Researcher: The target is a bacterial cupin domain-containing protein, or possibly one domain of it: MRFVHHPAATVTGPLQPKGQRPGADSGDPQISSVAFDAPDDVRVGVWQCEPGGWPVRNRPDTETCYILSGRATITDAATGDRYEVVAGDVIVQPKGWSGRWDVTETVRKVYSIGVPAADG

The starting nanobody, numbered sequentially rather than by an antibody scheme, is: QVQLQQSGGGLVQAGGSLRLSCAASGRTFSSYTNGWFRQAPGKEREFVGGIGWGGRYITYADSVRGRFTISRDDAKATVYLQMNSLKPEDTAVYYCATIKFDDYYLEEDYFDIWGQGTQVTVSS

Predicted starting complex, target first:
């Protein structure tokens, strides 16, 4: 695997529209994204979403992301804790996690999702 | 429009193996993310594993990791689930599903095309 570099312009620049976030139950949260070239054991990219909300059920993977801009409330289903997420924050949605997102100002984030390497 | 046809289920004794197949029709298969899910009686459907476009980004649920293997054959537009070391708790209806996506997402809500389901029964 080779070193991969995605300059700042690719992070802050145009994204591909993807339509409404699947599972949305409030608002009309429109997603835009771009996936970056990355090694096979990780997915990396930029994601943006307009205001709206959706539940997250039992994540199949762990996502770490850095919030570039926007605002959302994230609610943990197990504890009921609510987190206000803003630019500059790092959040981790671990494998198995359930909760919800409620975006109140268009969020843009850089994400990294771990994909387990093949055993051996 | 993509349709998914499943095959390969059945009855097997604990410790045995089965291979499930899921054949796609109607569209170019290679640009799709594929997932396997299962639902035991009285339980919620759960993620088993997923495989991204080009056979990349393979992920497994912890309960099957090391026992199940996902593969795909783009020339045959088919995804496979090889299930080894089967246990009675693996008994379920198994579903293959796919997303028309150039990104890899495994959350169940992203899967919009589903196979008909295949019963797997593992006797003790």
């Amino acid at each position: 695997m080779r070193f991969v570099h995605h300059p700042a312009a690719t992070v802050t620049g145009p994204l591909q529209p993807k339509g409404q976030r699947p599972g949305a139950d409030s608002g009309d949260p429109q997603i835009s994204s771009v996936a970056f070239d990355a090694p096979d054991d990780v997915r990396v990219g930029v994601w943006q979403c307009e205001p709206g909300g959706w539940p997250v059920r039992n994540r199949p993977d762990t996502e770490t992301c850095y919030i570039l801009s926007g605002r959302a409330t994230i609610t943990d289903a197990a504890t009921g804790d609510r987190y206000e997420v803003v630019a500059g924050d790092v959040i981790v949605q671990p494998k198995g996690w359930s909760g919800r997102w409620d975006v109140t100002e268009t969020v843009r984030k850089v994400y990294s999702i771990g994909v387990p390497a093949a055993d051996g | 429009q993509v349709q998914l046809q499943q095959s390969g289920g059945g009855l097997v004794q604990a410790g045995g193996s089965l291979r499930l197949s899921c054949a796609a029709s109607g569209r170019t298969f290679s640009s799709y993310t594929n997932g396997w899910f299962r639902q035991a009686p009285g339980k919620e459907r759960e993620f088993v594993g997923g495989i991204g476009w080009g056979g990349r980004y393979i992920t497994y649920a912890d309960s099957v990791r090391g026992r199940f293997t996902i593969s795909r054959d783009d020339a045959k537009a088919t995804v496979y689930l090889q299930m080894n070391s089967l246990k009675p708790e693996d008994t379920a209806v198994y579903y293959c599903a796919t997303i028309k996506f150039d990104d890899y997402y495994l959350e169940e809500d992203y899967f919009d095309i589903w196979g008909q389901g295949t019963q797997v029964t593992v006797s003790s």

What is the site like?

Modeller: The target's strands present Lys18, Arg43 and Arg57 alongside Trp47, Tyr111 and Ile113, and its loops add Arg21, Pro22, Pro60 and Lys95. Nothing here is measured in a lab: structures and effects alike are computed. Each mutant is compared with the baseline, the best design so far.

Researcher: In the binder's CDR2, Ile58 grazes the target's Val115 and Pro116. Does I58W weaken predicted binding?

Modeller: Yes, it does. The mutant has no reliable pose, so I can only suggest that tryptophan is too bulky here.

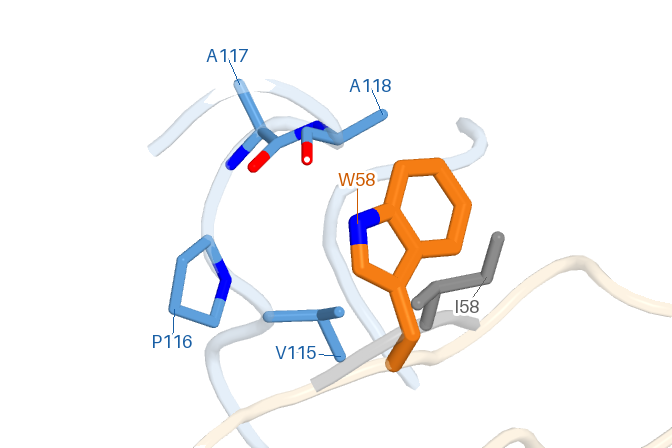
Close-up of I58W near target Val115 and Pro116, with the old side chain gray, the new one orange and target residues blue. Here and below, any dashes link polar atoms that lie close in one sampled model; the text follows the consensus of the predictions, so the two can differ.

Researcher: Trp53, also in CDR2, makes no lasting target contact. Assume W53S is introduced. Is binding predicted to drop?

Modeller: No, it's predicted to rise, and this becomes the baseline. Serine makes no lasting contact either, and the binder's Glu107 loses its salt bridge to target Arg59, so the contacts don't explain the gain.

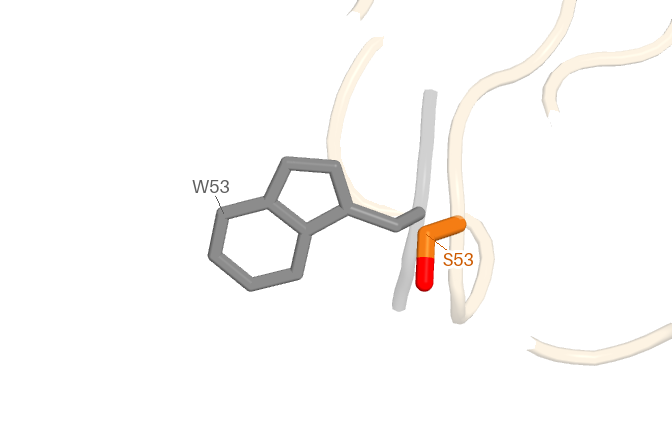
Close-up of W53S, with no target residue near enough to be drawn.

Researcher: Asp103 in CDR3 now brushes target Ala35 and Tyr111. Would the D103F mutant bind more weakly than the baseline, or more strongly?

Modeller: More weakly, by prediction, and its placement is uncertain. Asp103 pairs with target Lys18 in the starting design, so its charge may matter.

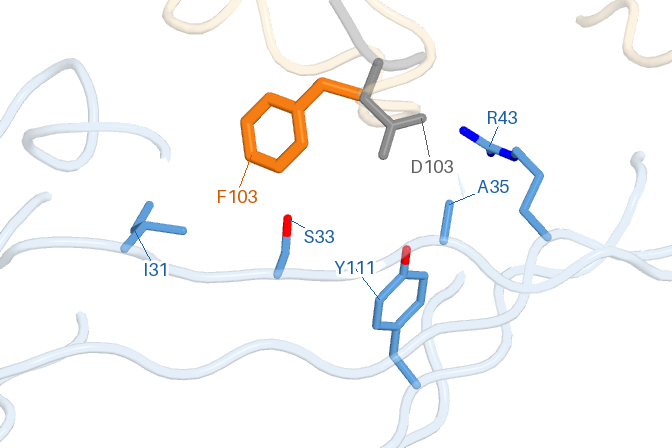
Close-up of D103F with target Ser33, Ala35 and Tyr111.

Researcher: Thr59 in CDR2 lightly touches target Pro60 and Pro116. Is the T59D mutant expected to bind less well?

Modeller: Yes, far less well, with no dependable pose. A carboxylate may be costly to bury beside prolines, which cannot donate hydrogen bonds to it.

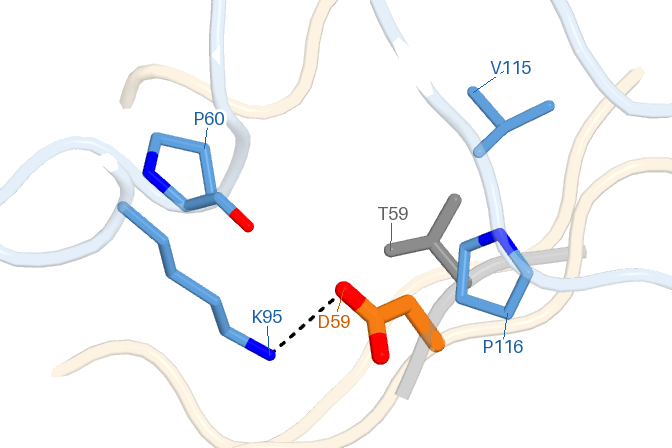
Close-up of T59D with target Pro60 and Pro116.

Researcher: Phe101 in CDR3 rests against target Lys18. Give a verdict on F101I: tighter, looser or the same?

Modeller: About the same, as modelled, so the baseline stands. Isoleucine also leans on Lys18, and the binder's Glu107 regains its bridge to target Arg59. The ring seems dispensable.

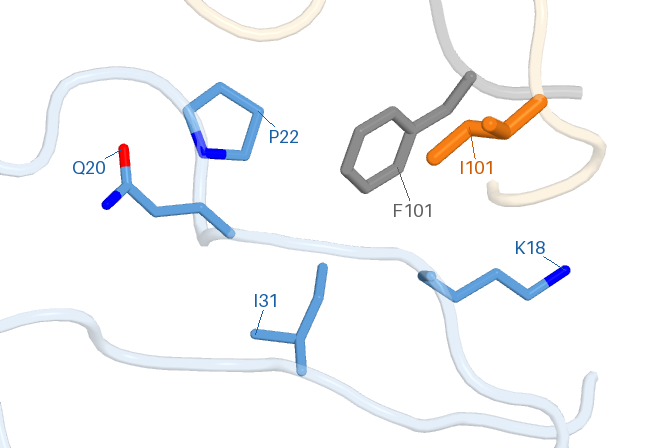
Close-up of F101I with target Lys18, Pro22 and Ile31.

Researcher: Asp109 in CDR3 lies against target Pro22 and Gly23. Does D109E weaken binding?

Modeller: No, predicted binding looks unaffected, and the baseline stays. Glutamate keeps the charge and both contacts, so the extra length appears to matter little.

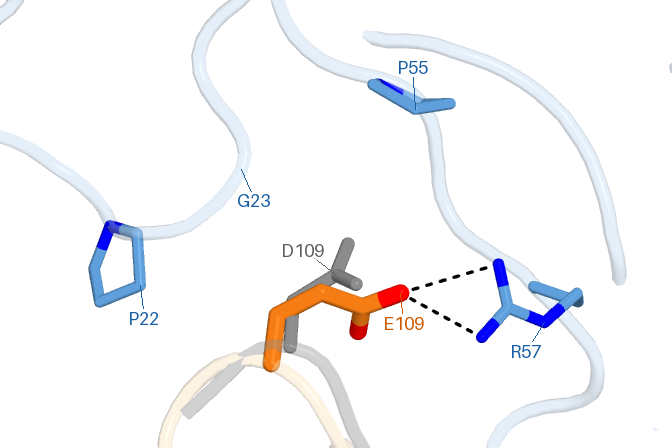
Close-up of D109E with target Pro22, Gly23 and Arg57.

Researcher: Back to Phe101, on target Lys18. With F101E, is binding predicted to drop?

Modeller: No, it's predicted to stay level, and Phe101 remains. Glutamate only skims Lys18 and forms no salt bridge. Together with isoleucine, that suggests a tolerant position.

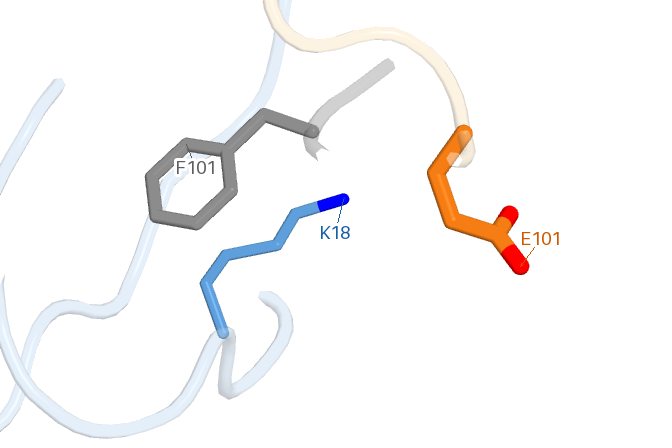
Close-up of F101E with target Lys18, the old binder laid onto the new pose.

Researcher: Leu106 in CDR3 packs against target Pro60. Would L106R come out weaker or stronger?

Modeller: Much weaker is the prediction, and no trustworthy pose emerges. A long cationic side chain probably suits neither the nonpolar proline nor this arginine-rich site.

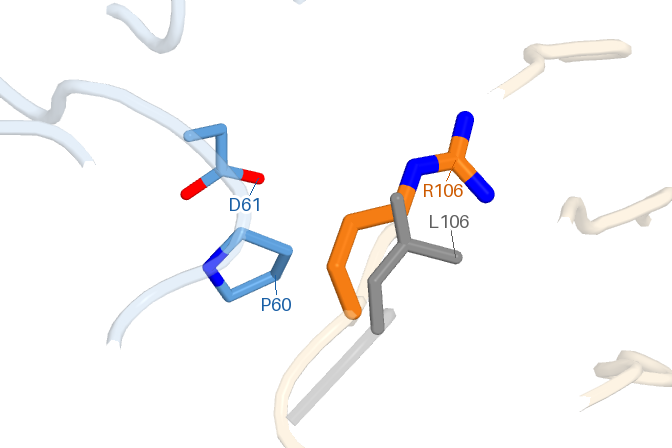
Close-up of L106R with target Pro60 and Asp61.

Researcher: Tyr110 in CDR3 covers target Arg21 and Pro22. Is the Y110Q mutant modelled to bind less well?

Modeller: Yes, far less well, and it cannot be placed with confidence. Aromatic rings stack well on arginine and proline, and glutamine presumably cannot supply that broad face.

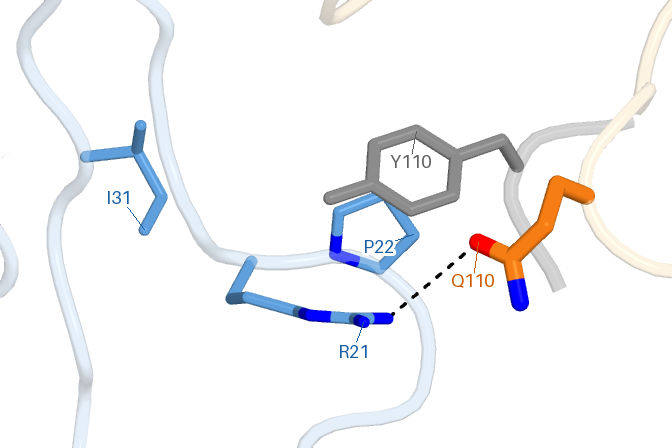
Close-up of Y110Q with target Arg21 and Pro22.

Researcher: Asp103 again, at the edge of target Ala35 and Tyr111. What is the verdict on D103I?

Modeller: Looser, by prediction, with an unresolved pose. Both aromatic and branched hydrophobic replacements lose ground, which points to a preference for something small and polar or acidic.

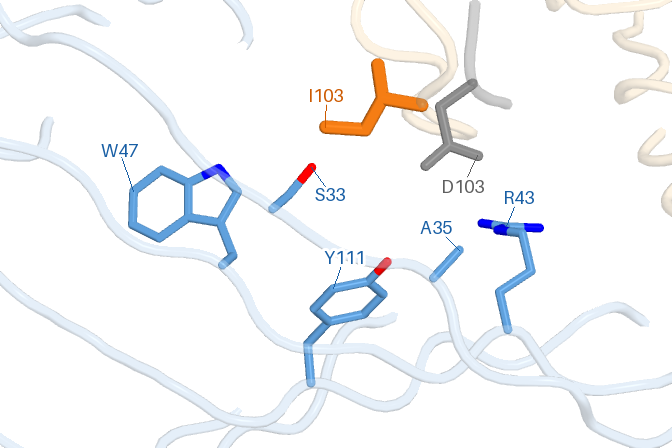
Close-up of D103I with target Ser33, Ala35 and Tyr111.

Researcher: Tyr105 in CDR3 just reaches target Arg43 and Trp47. Does Y105F weaken predicted binding?

Modeller: No, it strengthens it, giving a new baseline. Phenylalanine settles against the target's Trp47, Tyr111 and Ile113, and the bridge from binder Glu107 to target Arg59 returns. Losing the hydroxyl probably lets the ring nestle into this hydrophobic patch.

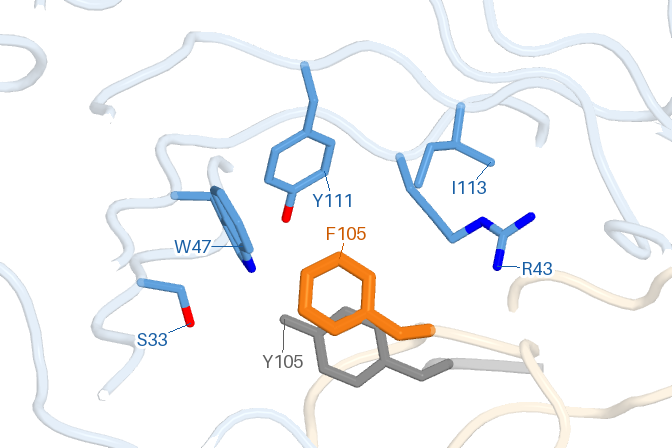
Close-up of Y105F with target Trp47, Tyr111 and Ile113.

Researcher: Its neighbour Tyr104 lies on target Arg43 and makes a backbone hydrogen bond to it. Assume Y104D is introduced. Is binding predicted to drop?

Modeller: No, it's predicted to hold about level, so Tyr104 stays. Aspartate still touches Arg43, with a salt bridge in place of the backbone bond. The binder's Tyr57 also leaves target Asp40 for Asp41 and Gly114, and hydrogen-bonds to Asp61. These exchanges may cancel out.

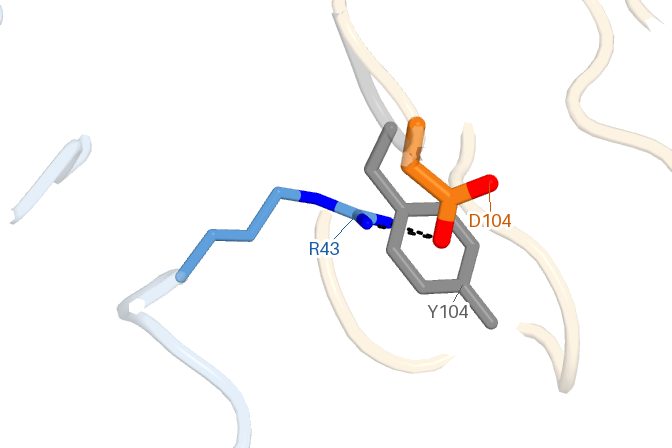
Close-up of Y104D with target Arg43.

Researcher: Returning to Tyr110, over target Arg21 and Pro22, would Y110L bind more weakly or more strongly?

Modeller: Far more weakly, as computed. Leucine keeps Pro22 but loses Arg21, and the pose shifts. The binder's Arg56 abandons target Ala38 and Asp40 for Asp37, and new packing by its Ile99 and Phe101 does not compensate. Hydrophobicity alone apparently cannot replace tyrosine.

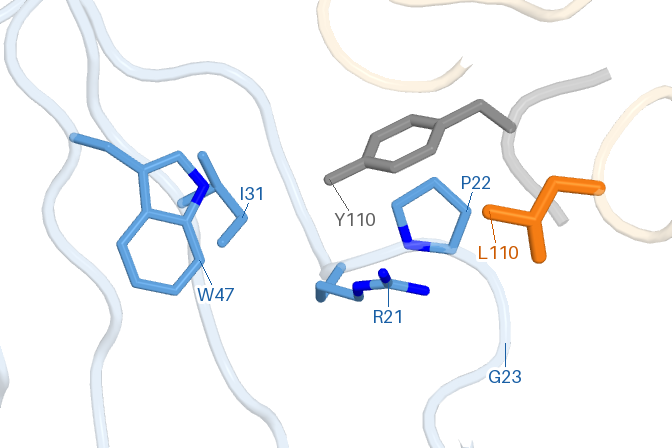
Close-up of Y110L with target Arg21, Pro22 and Trp47.

Researcher: At Leu106, against target Pro60, is the L106H mutant expected to bind less well?

Modeller: Yes, much less well, without a credible pose. Like arginine, histidine brings polar nitrogens to a contact that seems to favor hydrocarbon.

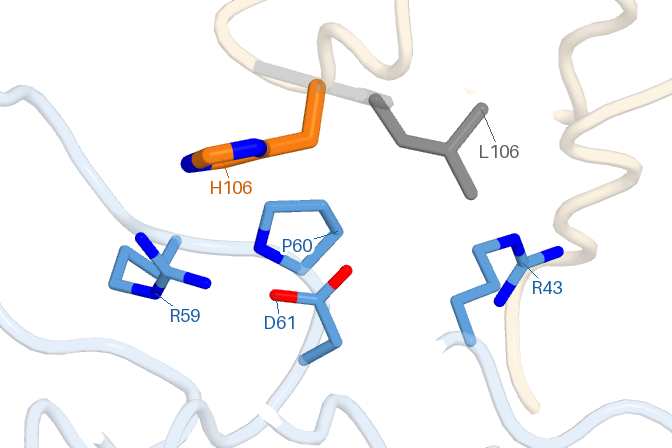
Close-up of L106H with target Arg43, Pro60 and Asp61.

Researcher: And L106F, at that same contact with Pro60: tighter, looser or the same?

Modeller: Looser in the prediction, though less drastically. Phenylalanine keeps Pro60 and reaches target Arg43, while binder Phe101 picks up target Lys18. The added contacts don't explain a loss, but the ring may fit less comfortably than leucine.

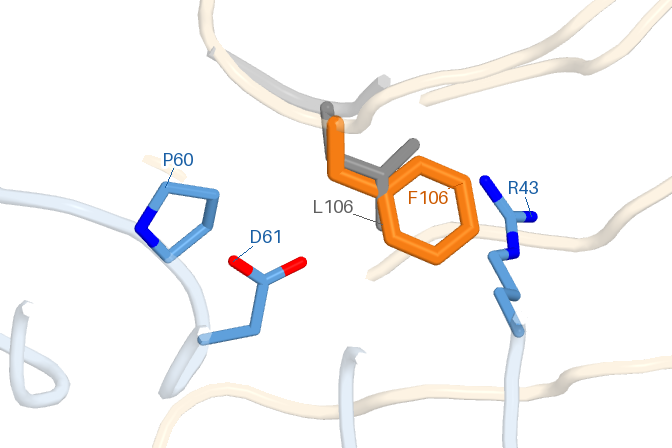
Close-up of L106F with target Arg43 and Pro60.

Researcher: Asp109 touches target Pro22 and Gly23 and now forms a salt bridge with Arg57. Does D109S weaken predicted binding?

Modeller: No, it strengthens it, and this mutant becomes the baseline. Serine hydrogen-bonds to target Arg21. The binder's framework takes up Arg57, through packing and a salt bridge from Glu44 and a backbone hydrogen bond from Arg45. Binder Tyr60 and Tyr104 lose their backbone bonds, and Glu107 its bridge to target Arg59. Removing the acid, which glutamate retains, may free Arg57 for better partners.

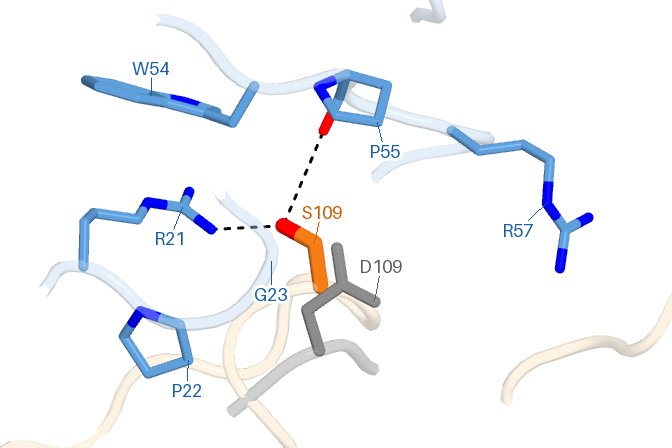
Close-up of D109S with target Arg21, Pro22 and Arg57.

Researcher: Tyr104 still lies on target Arg43. Assume Y104D goes into this baseline. Is binding predicted to drop?

Modeller: Yes, it's predicted to drop. Aspartate again bridges to Arg43, and binder Tyr60 regains its backbone bond to target Lys95, but binder Glu44 stops packing against target Arg57. That loss may be the cost, since the same replacement is neutral before the framework engages Arg57.

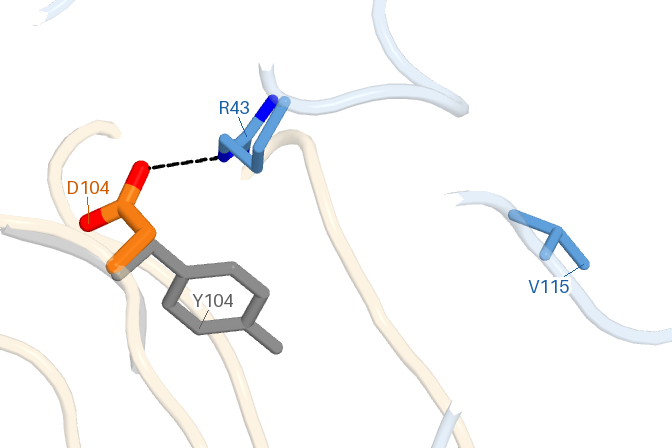
Close-up of Y104D with target Arg43 and Val115.

Researcher: Leu106 now only grazes target Pro60 and Asp61. Would L106V bind more weakly or more strongly?

Modeller: More weakly, the prediction says. Valine does pack against Pro60, so the contacts give no clear reason, though its shorter, beta-branched shape may suit the loop less well.

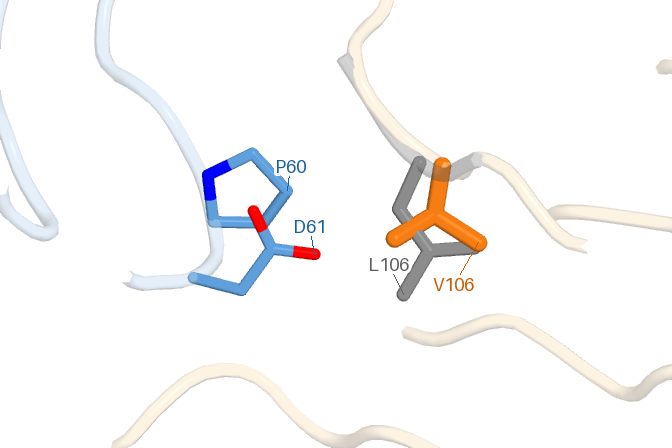
Close-up of L106V with target Pro60 and Asp61.

Researcher: Which design is best overall?

Modeller: The one carrying W53S, Y105F and D109S. It is predicted to bind far better than the start, though its modelled interface is only moderately certain. Its sequence is: QVQLQQSGGGLVQAGGSLRLSCAASGRTFSSYTNGWFRQAPGKEREFVGGIGSGGRYITYADSVRGRFTISRDDAKATVYLQMNSLKPEDTAVYYCATIKFDDYFLEESYFDIWGQGTQVTVSS

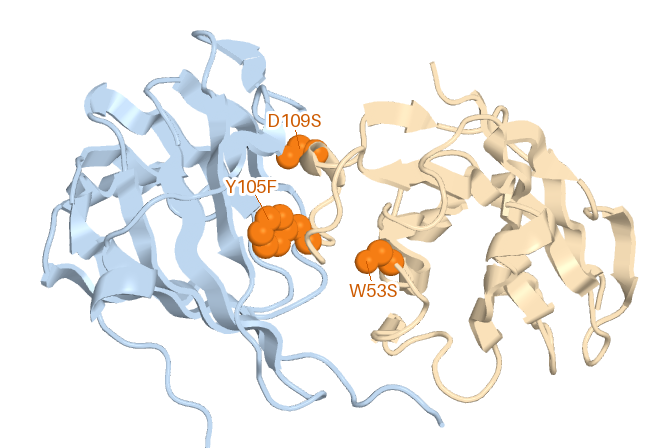
The whole final complex, with the target pale blue, the binder pale orange and side chains that differ from the start as orange spheres.

Researcher: What does this target want from a binder?

Modeller: The predictions favor a CDR3 with Phe105 on the target's Trp47, Tyr111 and Ile113, Tyr110 over its Arg21 and Pro22, and Leu106 beside its Pro60. Acids meet the surrounding positive charges: binder Asp102 and Asp103 pair with Lys18, Glu107 with Arg21, Glu44 and Glu108 with Arg57, and Asp62 with Lys95, though of these only Asp103 is probed by replacement.

More acid is not automatically better. The predictions prefer serine at binder position 109 and, alongside it, tyrosine at 104. Serine is also favored over tryptophan at 53, while 101 is tolerant. They argue against tryptophan at 58, hydrophobic residues at 103 and a reshaped side chain at 106, and most strongly against aspartate at 59, arginine or histidine at 106, and losing the tyrosine ring at 110.